Q: What surface of the target does this binder cover?

A: A patch of helices and loops on the phosphatase-like domain of a beta-lactamase hydrolase-like protein from Rhodobacterales. The binder, a 74-residue minibinder, meets it mainly through its first and third helices.

Q: These are the sequences.

Target: MDLRQITETYSVTPQIEPSDVATLAAMGVKTLICNRPDIENPPALQAAAIQAQADAHGIDFVFNPFQAQTLSQDHVDEQLDALTDAEGPVVGYCASGNRCTIVWALGAAGHVPVDDIIALAQSHGYPFEQLRPALEAAAARNTSTAE

Starting binder: SWSHLSLKERLRLFAKDFTKQMNEANPDEPIEKEFKEEEEDSEKELFEKNLEFAKTLTPDQRDFFLDNLYIMAQ

This is the structural model for those sequences.
Amino acid sequence: MDLRQITETYSVTPQIEPSDVATLAAMGVKTLICNRPDIENPPALQAAAIQAQADAHGIDFVFNPFQAQTLSQDHVDEQLDALTDAEGPVVGYCASGNRCTIVWALGAAGHVPVDDIIALAQSHGYPFEQLRPALEAAAARNTSTAE
Amino acid sequence: SWSHLSLKERLRLFAKDFTKQMNEANPDEPIEKEFKEEEEDSEKELFEKNLEFAKTLTPDQRDFFLDNLYIMAQ
């Protein structure tokens, strides 16, 4: 299992198996976020199978699935809410960890400098430089005061 | 930086920059295919060429590529 640390309390990983959930529980993980739509997986890896193991181990399960084409501010907001509400370490997963890092980055931009976000993603092999315009736009939205 | 570039210019550079970053992260398994584009390519043609380039990547590399392509192009 390949956890890639994003913040002090948030890590991302590629697709997990139901048996990995016991390991996450032993590590002290309190919240597990699935960012992967079920259509990408056979039934054995779909969210319900993973959630059954999370429930058995007392891990809060959050289902916030999206494809890159359908990523919206609602997904960014839901991811941030889950991270903010968590009572301990959080793990997010998708196919490669890339999308669960992107959705975090769009919510963190501005509060975390865009240069730091790109460097952090690159340290885990996620090539975010091409996303700089999107991250800068998000930073502007995230730090602008509504009224 | 990429913030000064039009979408067309970003589509022209995307696969080359992606390849560079992936090869730096994984030098033992380099992407050896070259992204080919023409000066006269339209934005639509460049997007389609990026989709064709993605087909030459491993499944994991393709997932990264397509994720970032679609997010960048929004």

How are changes judged?

A: Every structure and every effect on binding here is a computational prediction, with nothing measured. Each design is made from the best so far, called the reference, and compared with it. Changed residues are always the binder's, and the partners named for them are the target's.

Q: Loop residue Ser3 grazes the target around Pro133. Asp67, in helix 3, hydrogen-bonds to Asn98 and forms a salt bridge with Arg99. With Ser3Gly and Asp67Glu, is predicted binding stronger or weaker?

A: Neither, so the starting design remains the reference. Gly3 has no lasting contact, while Glu67 keeps both polar links and rests against Ala68. The longer acid seems able to do the same job here.

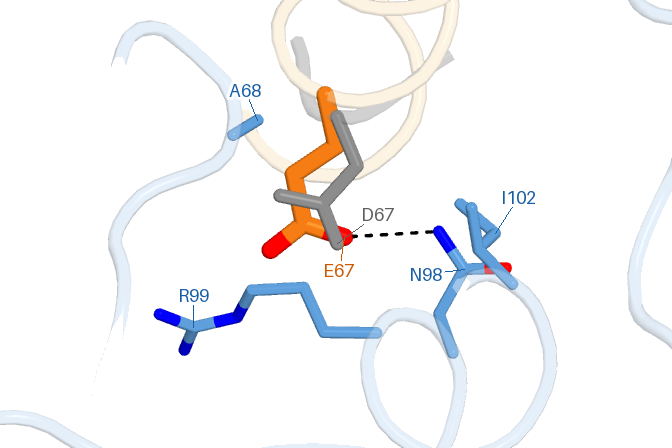
Asp67Glu beside target Asn98 and Arg99, with the old side chain gray, the new one orange and target residues blue. In every panel, a dashed line is a polar contact in that particular model; the text follows the consensus of the predictions, so the two can differ.

Q: Loop residue Trp2 lies against Gln130 and Pro133, and Phe64, in helix 3, against Ser96, Asn98 and Tyr126. After Trp2Gln and Phe64Tyr, does the binder bind more or less avidly?

A: More avidly, the predictions say, and both changes enter the reference. Gln2 loses its hold, Tyr64 adds Pro127 to the old contacts, and binder Asp63 gains a hydrogen bond to Ser96. A more polar ring may suit this partly polar patch, though either change could be responsible.

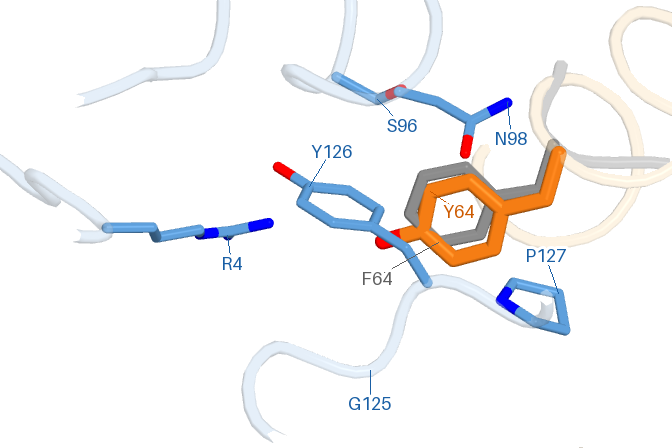
Phe64Tyr among target Ser96, Asn98, Tyr126 and Pro127.

Q: Asp63, in helix 3, has that bond to Ser96, and terminal Gln74 bonds to the backbone of Ala68. True or false: Asp63Phe with Gln74Val would outperform the reference.

A: False; it is predicted to underperform badly. Phe63 leans on Ala95, and Val74 finds no stable partner. Neither side chain can hydrogen-bond, which probably explains the loss.

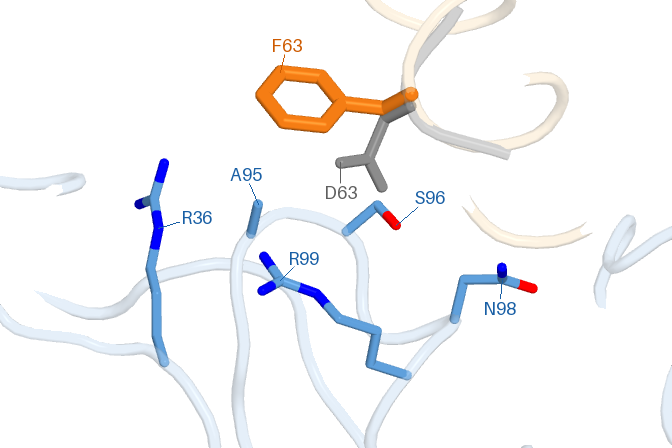
Asp63Phe near target Ala95, Ser96 and Arg99.

Q: Phe14, in helix 1, rests on Gln130, and Tyr70, in helix 3, on Ala68 and Gln69. Would Phe14Leu with Tyr70Val make a stronger or weaker binder?

A: Much weaker, by prediction. The smaller residues keep those partners, but binder Asp63 loses its bond to Ser96, and binder Ile71 loses touch with target Leu71. Removing both rings may loosen the surrounding fit.

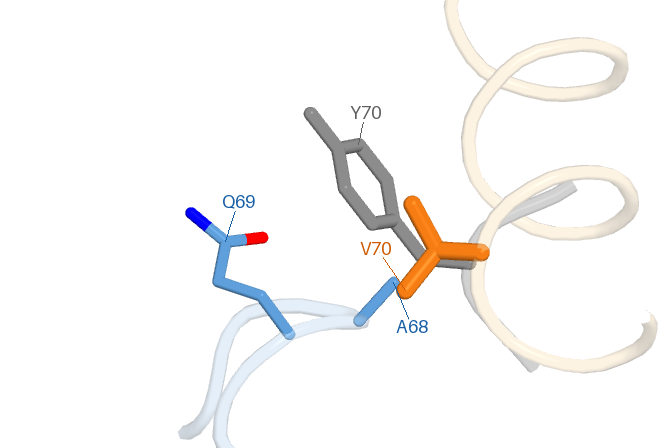
Tyr70Val beside target Ala68 and Gln69.

Q: In helix 1, Asp17 only brushes Gln130, and Glu24 has no steady partner; nor does loop residue Ser42. After Asp17Glu, Glu24Ala and Ser42Thr, is binding more or less avid?

A: More avid in the model, and all three are carried forward. Glu17 settles against Gln130, while Ala24 and Thr42 stay out of contact. Binder Gln2 gains a hydrogen bond to Gln130, and binder Gln21 one to the backbone of Glu129. Longer reach at position 17 might help, but the credit cannot be divided.

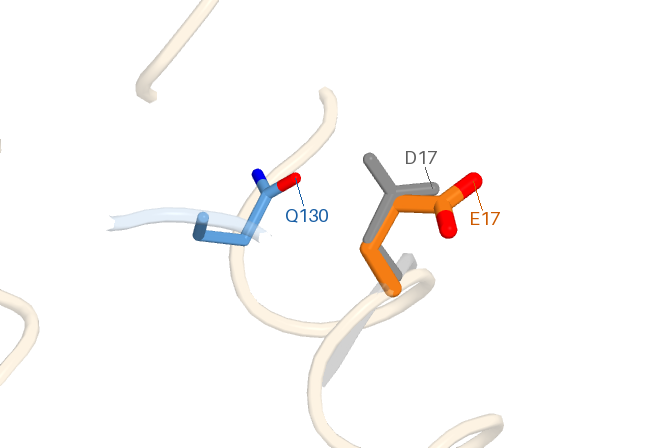
Asp17Glu beside target Gln130.

Q: Asp67 touches Ala68 as well as bonding to Asn98 and Arg99. True or false: Asp67Ser would outperform the reference.

A: False; predicted binding falls sharply. Ser67 hardly reaches any of them, and although binder Asp63 picks up a salt bridge to Arg99, that does not compensate. Serine seems too small to fill this site, and it gives up the polar links too.

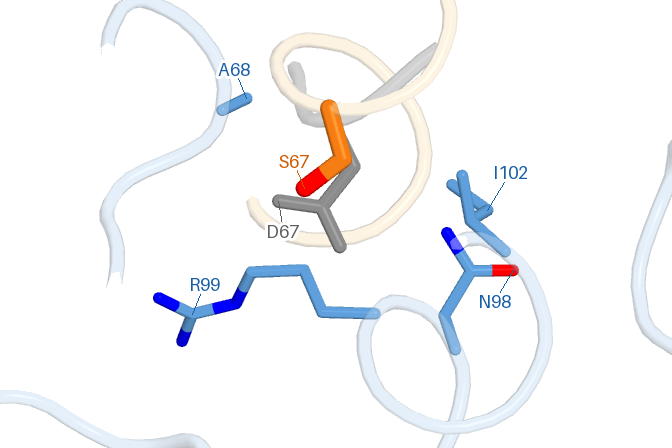
Asp67Ser near target Ala68, Asn98, Arg99 and Ile102.

Q: Asn68, in helix 3, hydrogen-bonds to Asn98 and the backbone of Pro127, and touches Leu131. Would you call Asn68Phe stronger or weaker?

A: Far weaker, as computed. The ring contacts all of these plus Phe128, but both hydrogen bonds vanish, and binder Phe18 comes off Pro127. Covering polar groups with a bulky ring that cannot bond to them is probably costly.

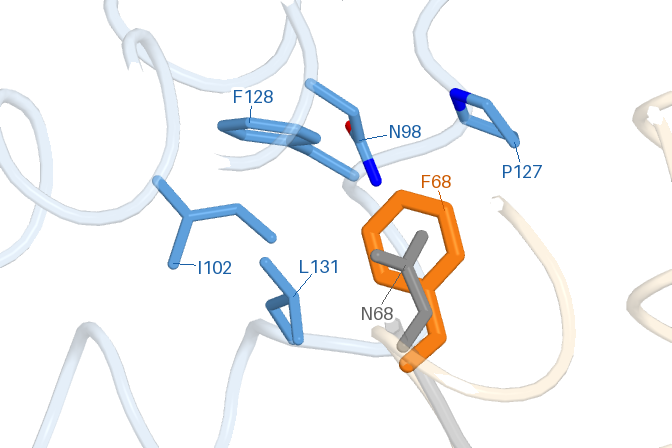
Asn68Phe among target Asn98, Pro127, Phe128 and Leu131.

Q: Leu13, in helix 1, skims Gln130. After Leu13Asn, does the binder bind more or less avidly?

A: Apparently neither; modelled binding is unchanged, and the reference stays. Asn13 is just as peripheral, which may be why its polarity matters little.

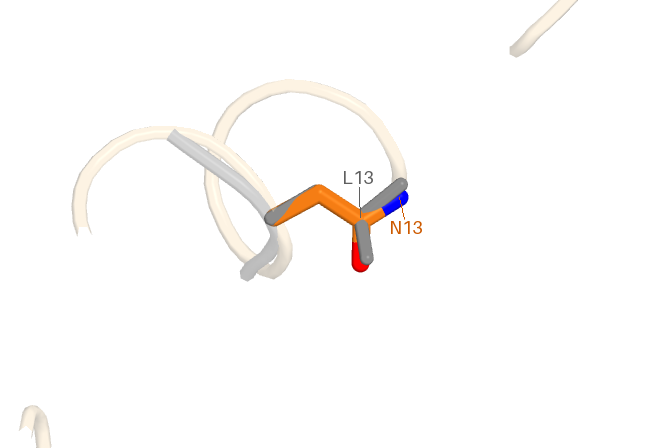
Leu13Asn, with no target residue near enough to draw.

Q: Gln2 now bonds to Gln130, Phe14 rests on that same residue, and Gln74 only grazes Ala68. True or false: Gln2Glu, Phe14Ala and Gln74Asn together would outperform the reference.

A: False; they are predicted to do much worse. Glu2 disengages, Ala14 offers Gln130 only a backbone hydrogen bond, and Asn74 stays marginal. Binder Glu17 also leaves Gln130. Stripping the cover from that glutamine is a plausible cause, though no single change can be blamed.

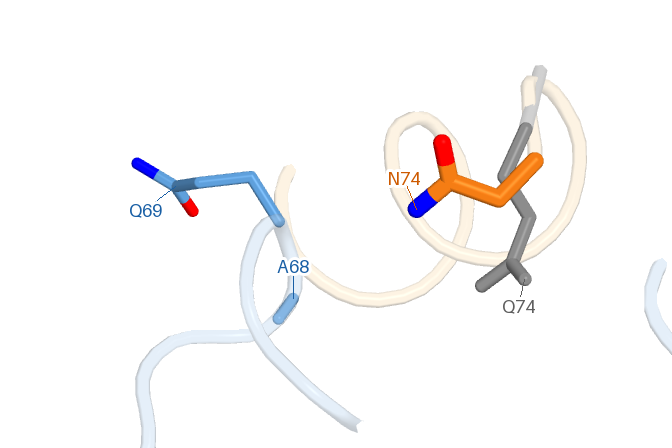
Gln74Asn near target Ala68 and Gln69.

Q: Tyr64 lies against Ser96, Asn98, Tyr126 and Pro127. Would Tyr64Lys give a stronger or weaker binder?

A: Stronger, in the prediction, and it becomes the reference. Lys64 keeps all but the Pro127 contact and hydrogen-bonds to the backbone of Gly125, while binder Asp63 gains a salt bridge to Arg99. Lysine's long stem can apparently pack in place of a ring while its tip reaches a carbonyl, despite the like charge of target Arg4 nearby.

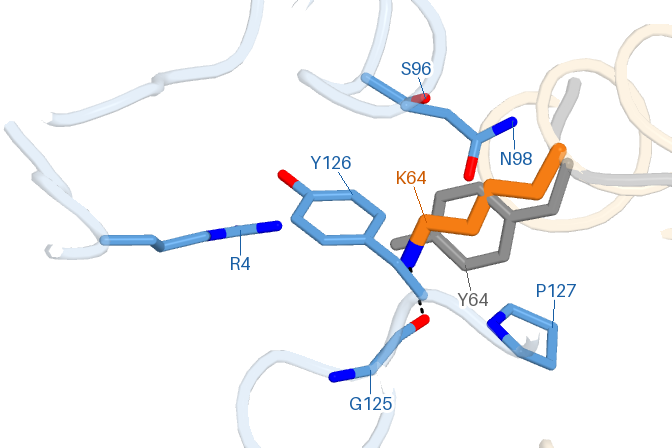
Tyr64Lys near target Arg4, Ser96, Asn98, Gly125 and Tyr126.

Q: Ser1, at the chain's start, has no lasting contact, and Glu17 rests on Gln130. After Ser1Asn and Glu17Asp, is binding more or less avid?

A: Neither, computationally, so the reference holds. Asn1 stays free and Asp17 still meets Gln130. Glutamate's extra length therefore looks dispensable in this setting.

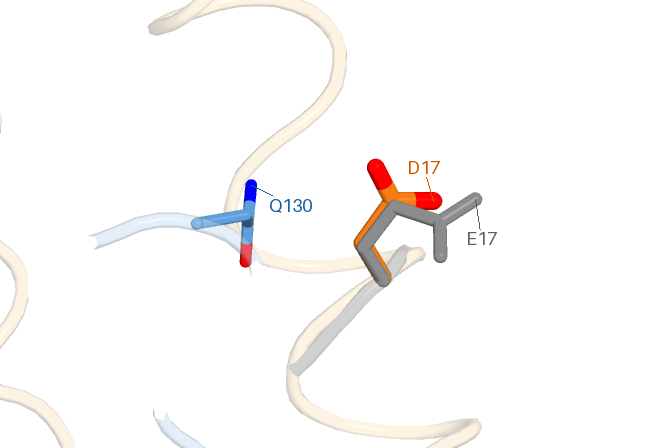
Glu17Asp beside target Gln130.

Q: Leu13 skims Gln130, Asp63 bonds to Ser96, Asp67 bonds to Asn98, and both acids pair with Arg99. True or false: Leu13Ala, Asp63Val and Asp67Gln together would outperform the reference.

A: False; the predicted drop is large. Ala13 loses contact, and Val63 scarcely touches Ala95 and Ser96. Gln67 keeps its packing and the Asn98 bond, but Arg99 is left without a salt bridge, which likely contributes.

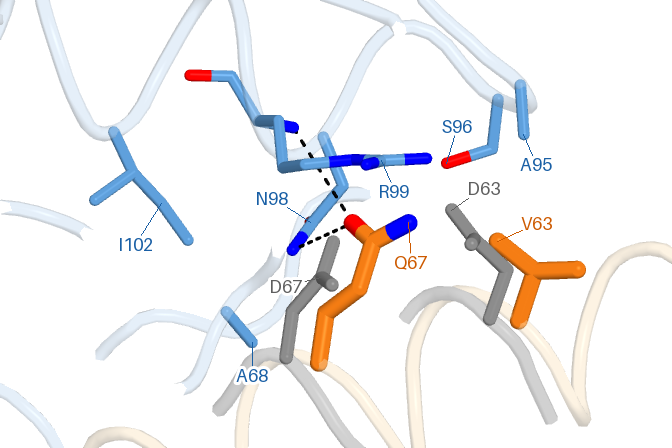
Asp67Gln and Asp63Val near target Ser96, Asn98 and Arg99.

Q: Ser1 and Gln2 have no steady partners in this reference, and Met72, in helix 3, brushes Gln130 and Leu131. With Ser1Thr, Gln2Leu and Met72Tyr, is the result stronger or weaker?

A: Weaker, according to the model. Thr1 stays free, Leu2 grazes Pro133, and Tyr72 lies on Gln130. However, binder Ile71 parts from target Leu71, and binder Gln74 loses a bond to the backbone of Ala68. The ring may nudge the helix end out of place.

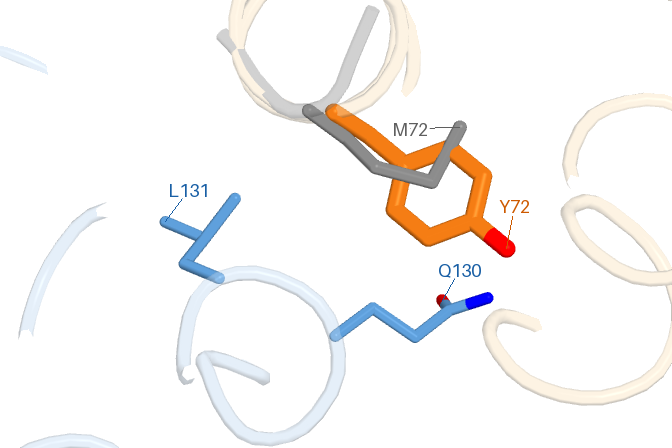
Met72Tyr beside target Gln130 and Leu131.

Q: Along helix 1, Leu13 skims Gln130, Phe14 rests on it, and Met22 lies on Pro127. After Leu13Phe, Phe14Tyr and Met22Phe, is binding more or less avid?

A: It is predicted to stay level, so none is kept. The rings retain those partners, and Tyr14 adds a backbone hydrogen bond to Gln130. Binder Asn26 gains a bond to the backbone of Gly125 as Lys64 loses its own, so gains and losses may cancel.

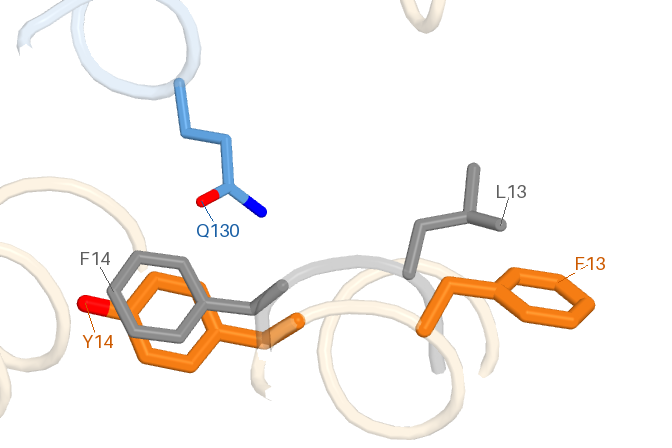
Phe14Tyr and Leu13Phe beside target Gln130.

Q: Arg10, in helix 1, lightly touches Gln130 and Pro133, and Asp67 holds Asn98 and Arg99. True or false: Arg10Tyr with Asp67Glu would outperform the reference.

A: False; it is expected to bind far less well. Tyr10 packs against both partners and bonds to the backbone of Gln130, and Glu67 keeps the old links. But binder Asp63 lets go of Ser96 and Arg99. Since Glu67 was tolerated earlier, Tyr10 may be shifting the binder, though the reference has also changed since then.

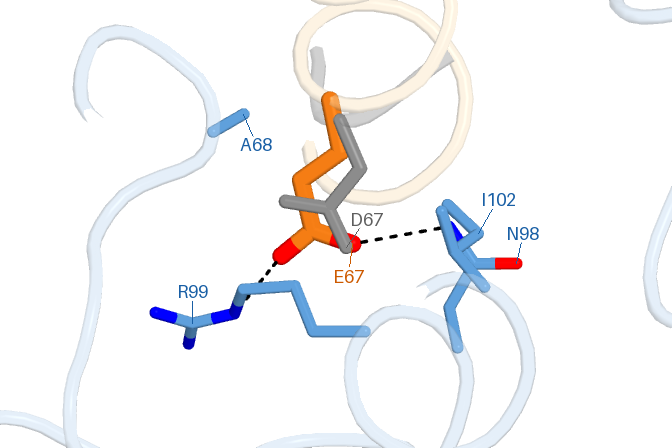
Asp67Glu near target Ala68, Asn98 and Arg99.

Q: Asp63 and Asp67 share Arg99 and bond to Ser96 and Asn98 respectively, while Met72 brushes Gln130 and Leu131. Would Asp63Phe, Asp67Leu and Met72Lys make a stronger or weaker binder?

A: Much weaker by prediction, with no reliable placement on the target, so new contacts cannot be described. Hydrophobic groups in place of both acids presumably suit this charged, polar patch poorly.

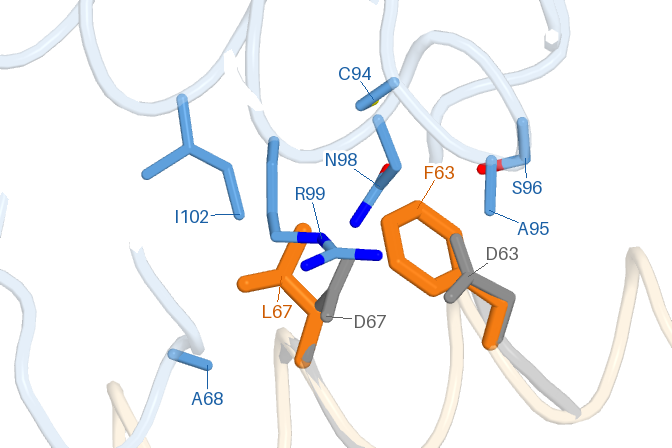
Asp63Phe and Asp67Leu, laid onto the earlier design's pose, near target Ser96, Asn98 and Arg99.

Q: Loop residue Thr42 has no steady target contact. After Thr42Ser, is binding more or less avid?

A: Neither, in the model, and Thr42 stays. Serine makes no contact either, so this position probably contributed little to the earlier gain.

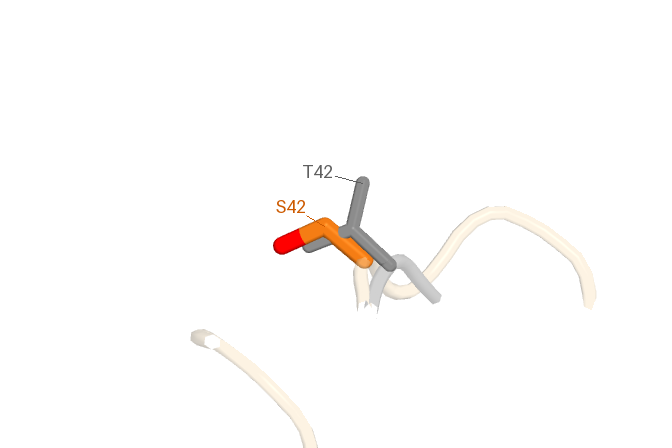
Thr42Ser, with no target residue within drawing range.

Q: Ala25, in helix 1, just reaches Gln122 and Gly125. True or false: Ala25Lys would outperform the reference.

A: False; the two are predicted to tie, and Ala25 stays. Lys25 touches Gly125 and bonds to the backbone of Ser123, but a bond at the rim may gain little over one to water.

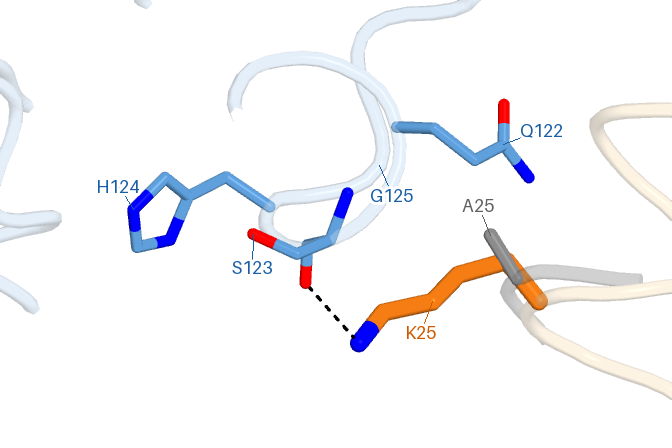
Ala25Lys near target Gln122, Ser123 and Gly125.

Q: Gln2 is free, Asp67 holds Asn98 and Arg99, and Tyr70 rests on Ala68 and Gln69. With Gln2Thr, Asp67Asn and Tyr70Arg, is the binder stronger or weaker?

A: Neither; predicted binding is comparable, and the reference stands. Thr2 grazes Gln130, and Arg70 keeps tyrosine's partners. Asn67 still packs against Ala68 and Arg99, without the salt bridge or hydrogen bond. Filling this site may matter more than its charge, at least while binder Asp63 remains, although the other changes could mask a cost.

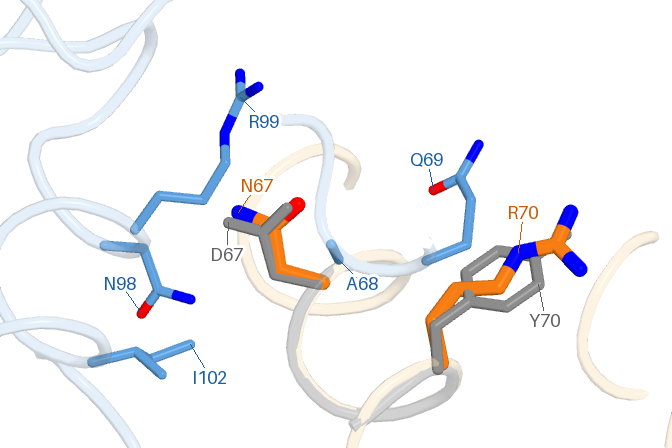
Asp67Asn and Tyr70Arg near target Ala68, Gln69, Asn98 and Arg99.

Q: Which design is best overall?

A: The one that gained Lys64. Relative to the start it carries Trp2Gln, Asp17Glu, Glu24Ala, Ser42Thr and Phe64Lys. It is predicted to bind far better, with a confidently modelled interface.

Final binder: SQSHLSLKERLRLFAKEFTKQMNAANPDEPIEKEFKEEEEDTEKELFEKNLEFAKTLTPDQRDKFLDNLYIMAQ

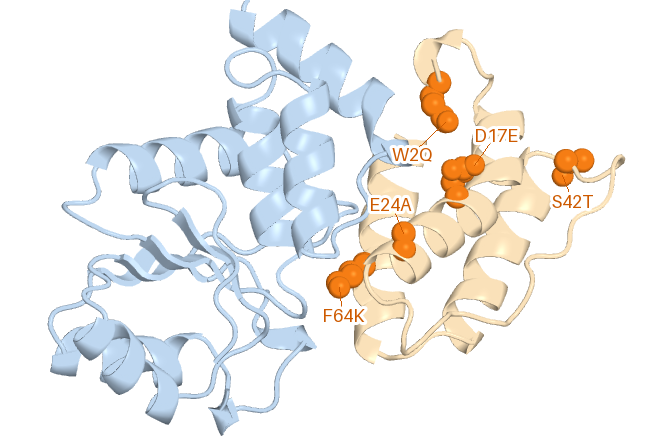
The final complex, with the target pale blue, the binder pale orange and side chains that differ from the start as orange spheres.

Q: What does this target want from a binder?

A: The predictions favor a polar center on helix 3: Asp63 and Asp67 facing target Ser96, Asn98 and Arg99, Asn68 bonding to Asn98 and the Pro127 backbone, and Lys64 reaching the Gly125 backbone. Position 67 can take glutamate or asparagine in some settings.

Around that center they favor packing. Binder Ile71, never varied, sits among target Ala68, Leu71, Ile102 and Leu131, and a large side chain at binder position 70 covers Ala68 and Gln69. On helix 1, a ring at 14 and either acid at 17 meet target Gln130, while Phe18, Gln21 and Met22 cover Pro127.

They disfavor serine at binder position 67 and phenylalanine at 68. Designs with a hydrophobic residue at 63 or a smaller one at 14 also fare badly, though always with other changes present. Extra contacts at the rim bring no dependable predicted gain, especially when those along helix 3 are lost in exchange.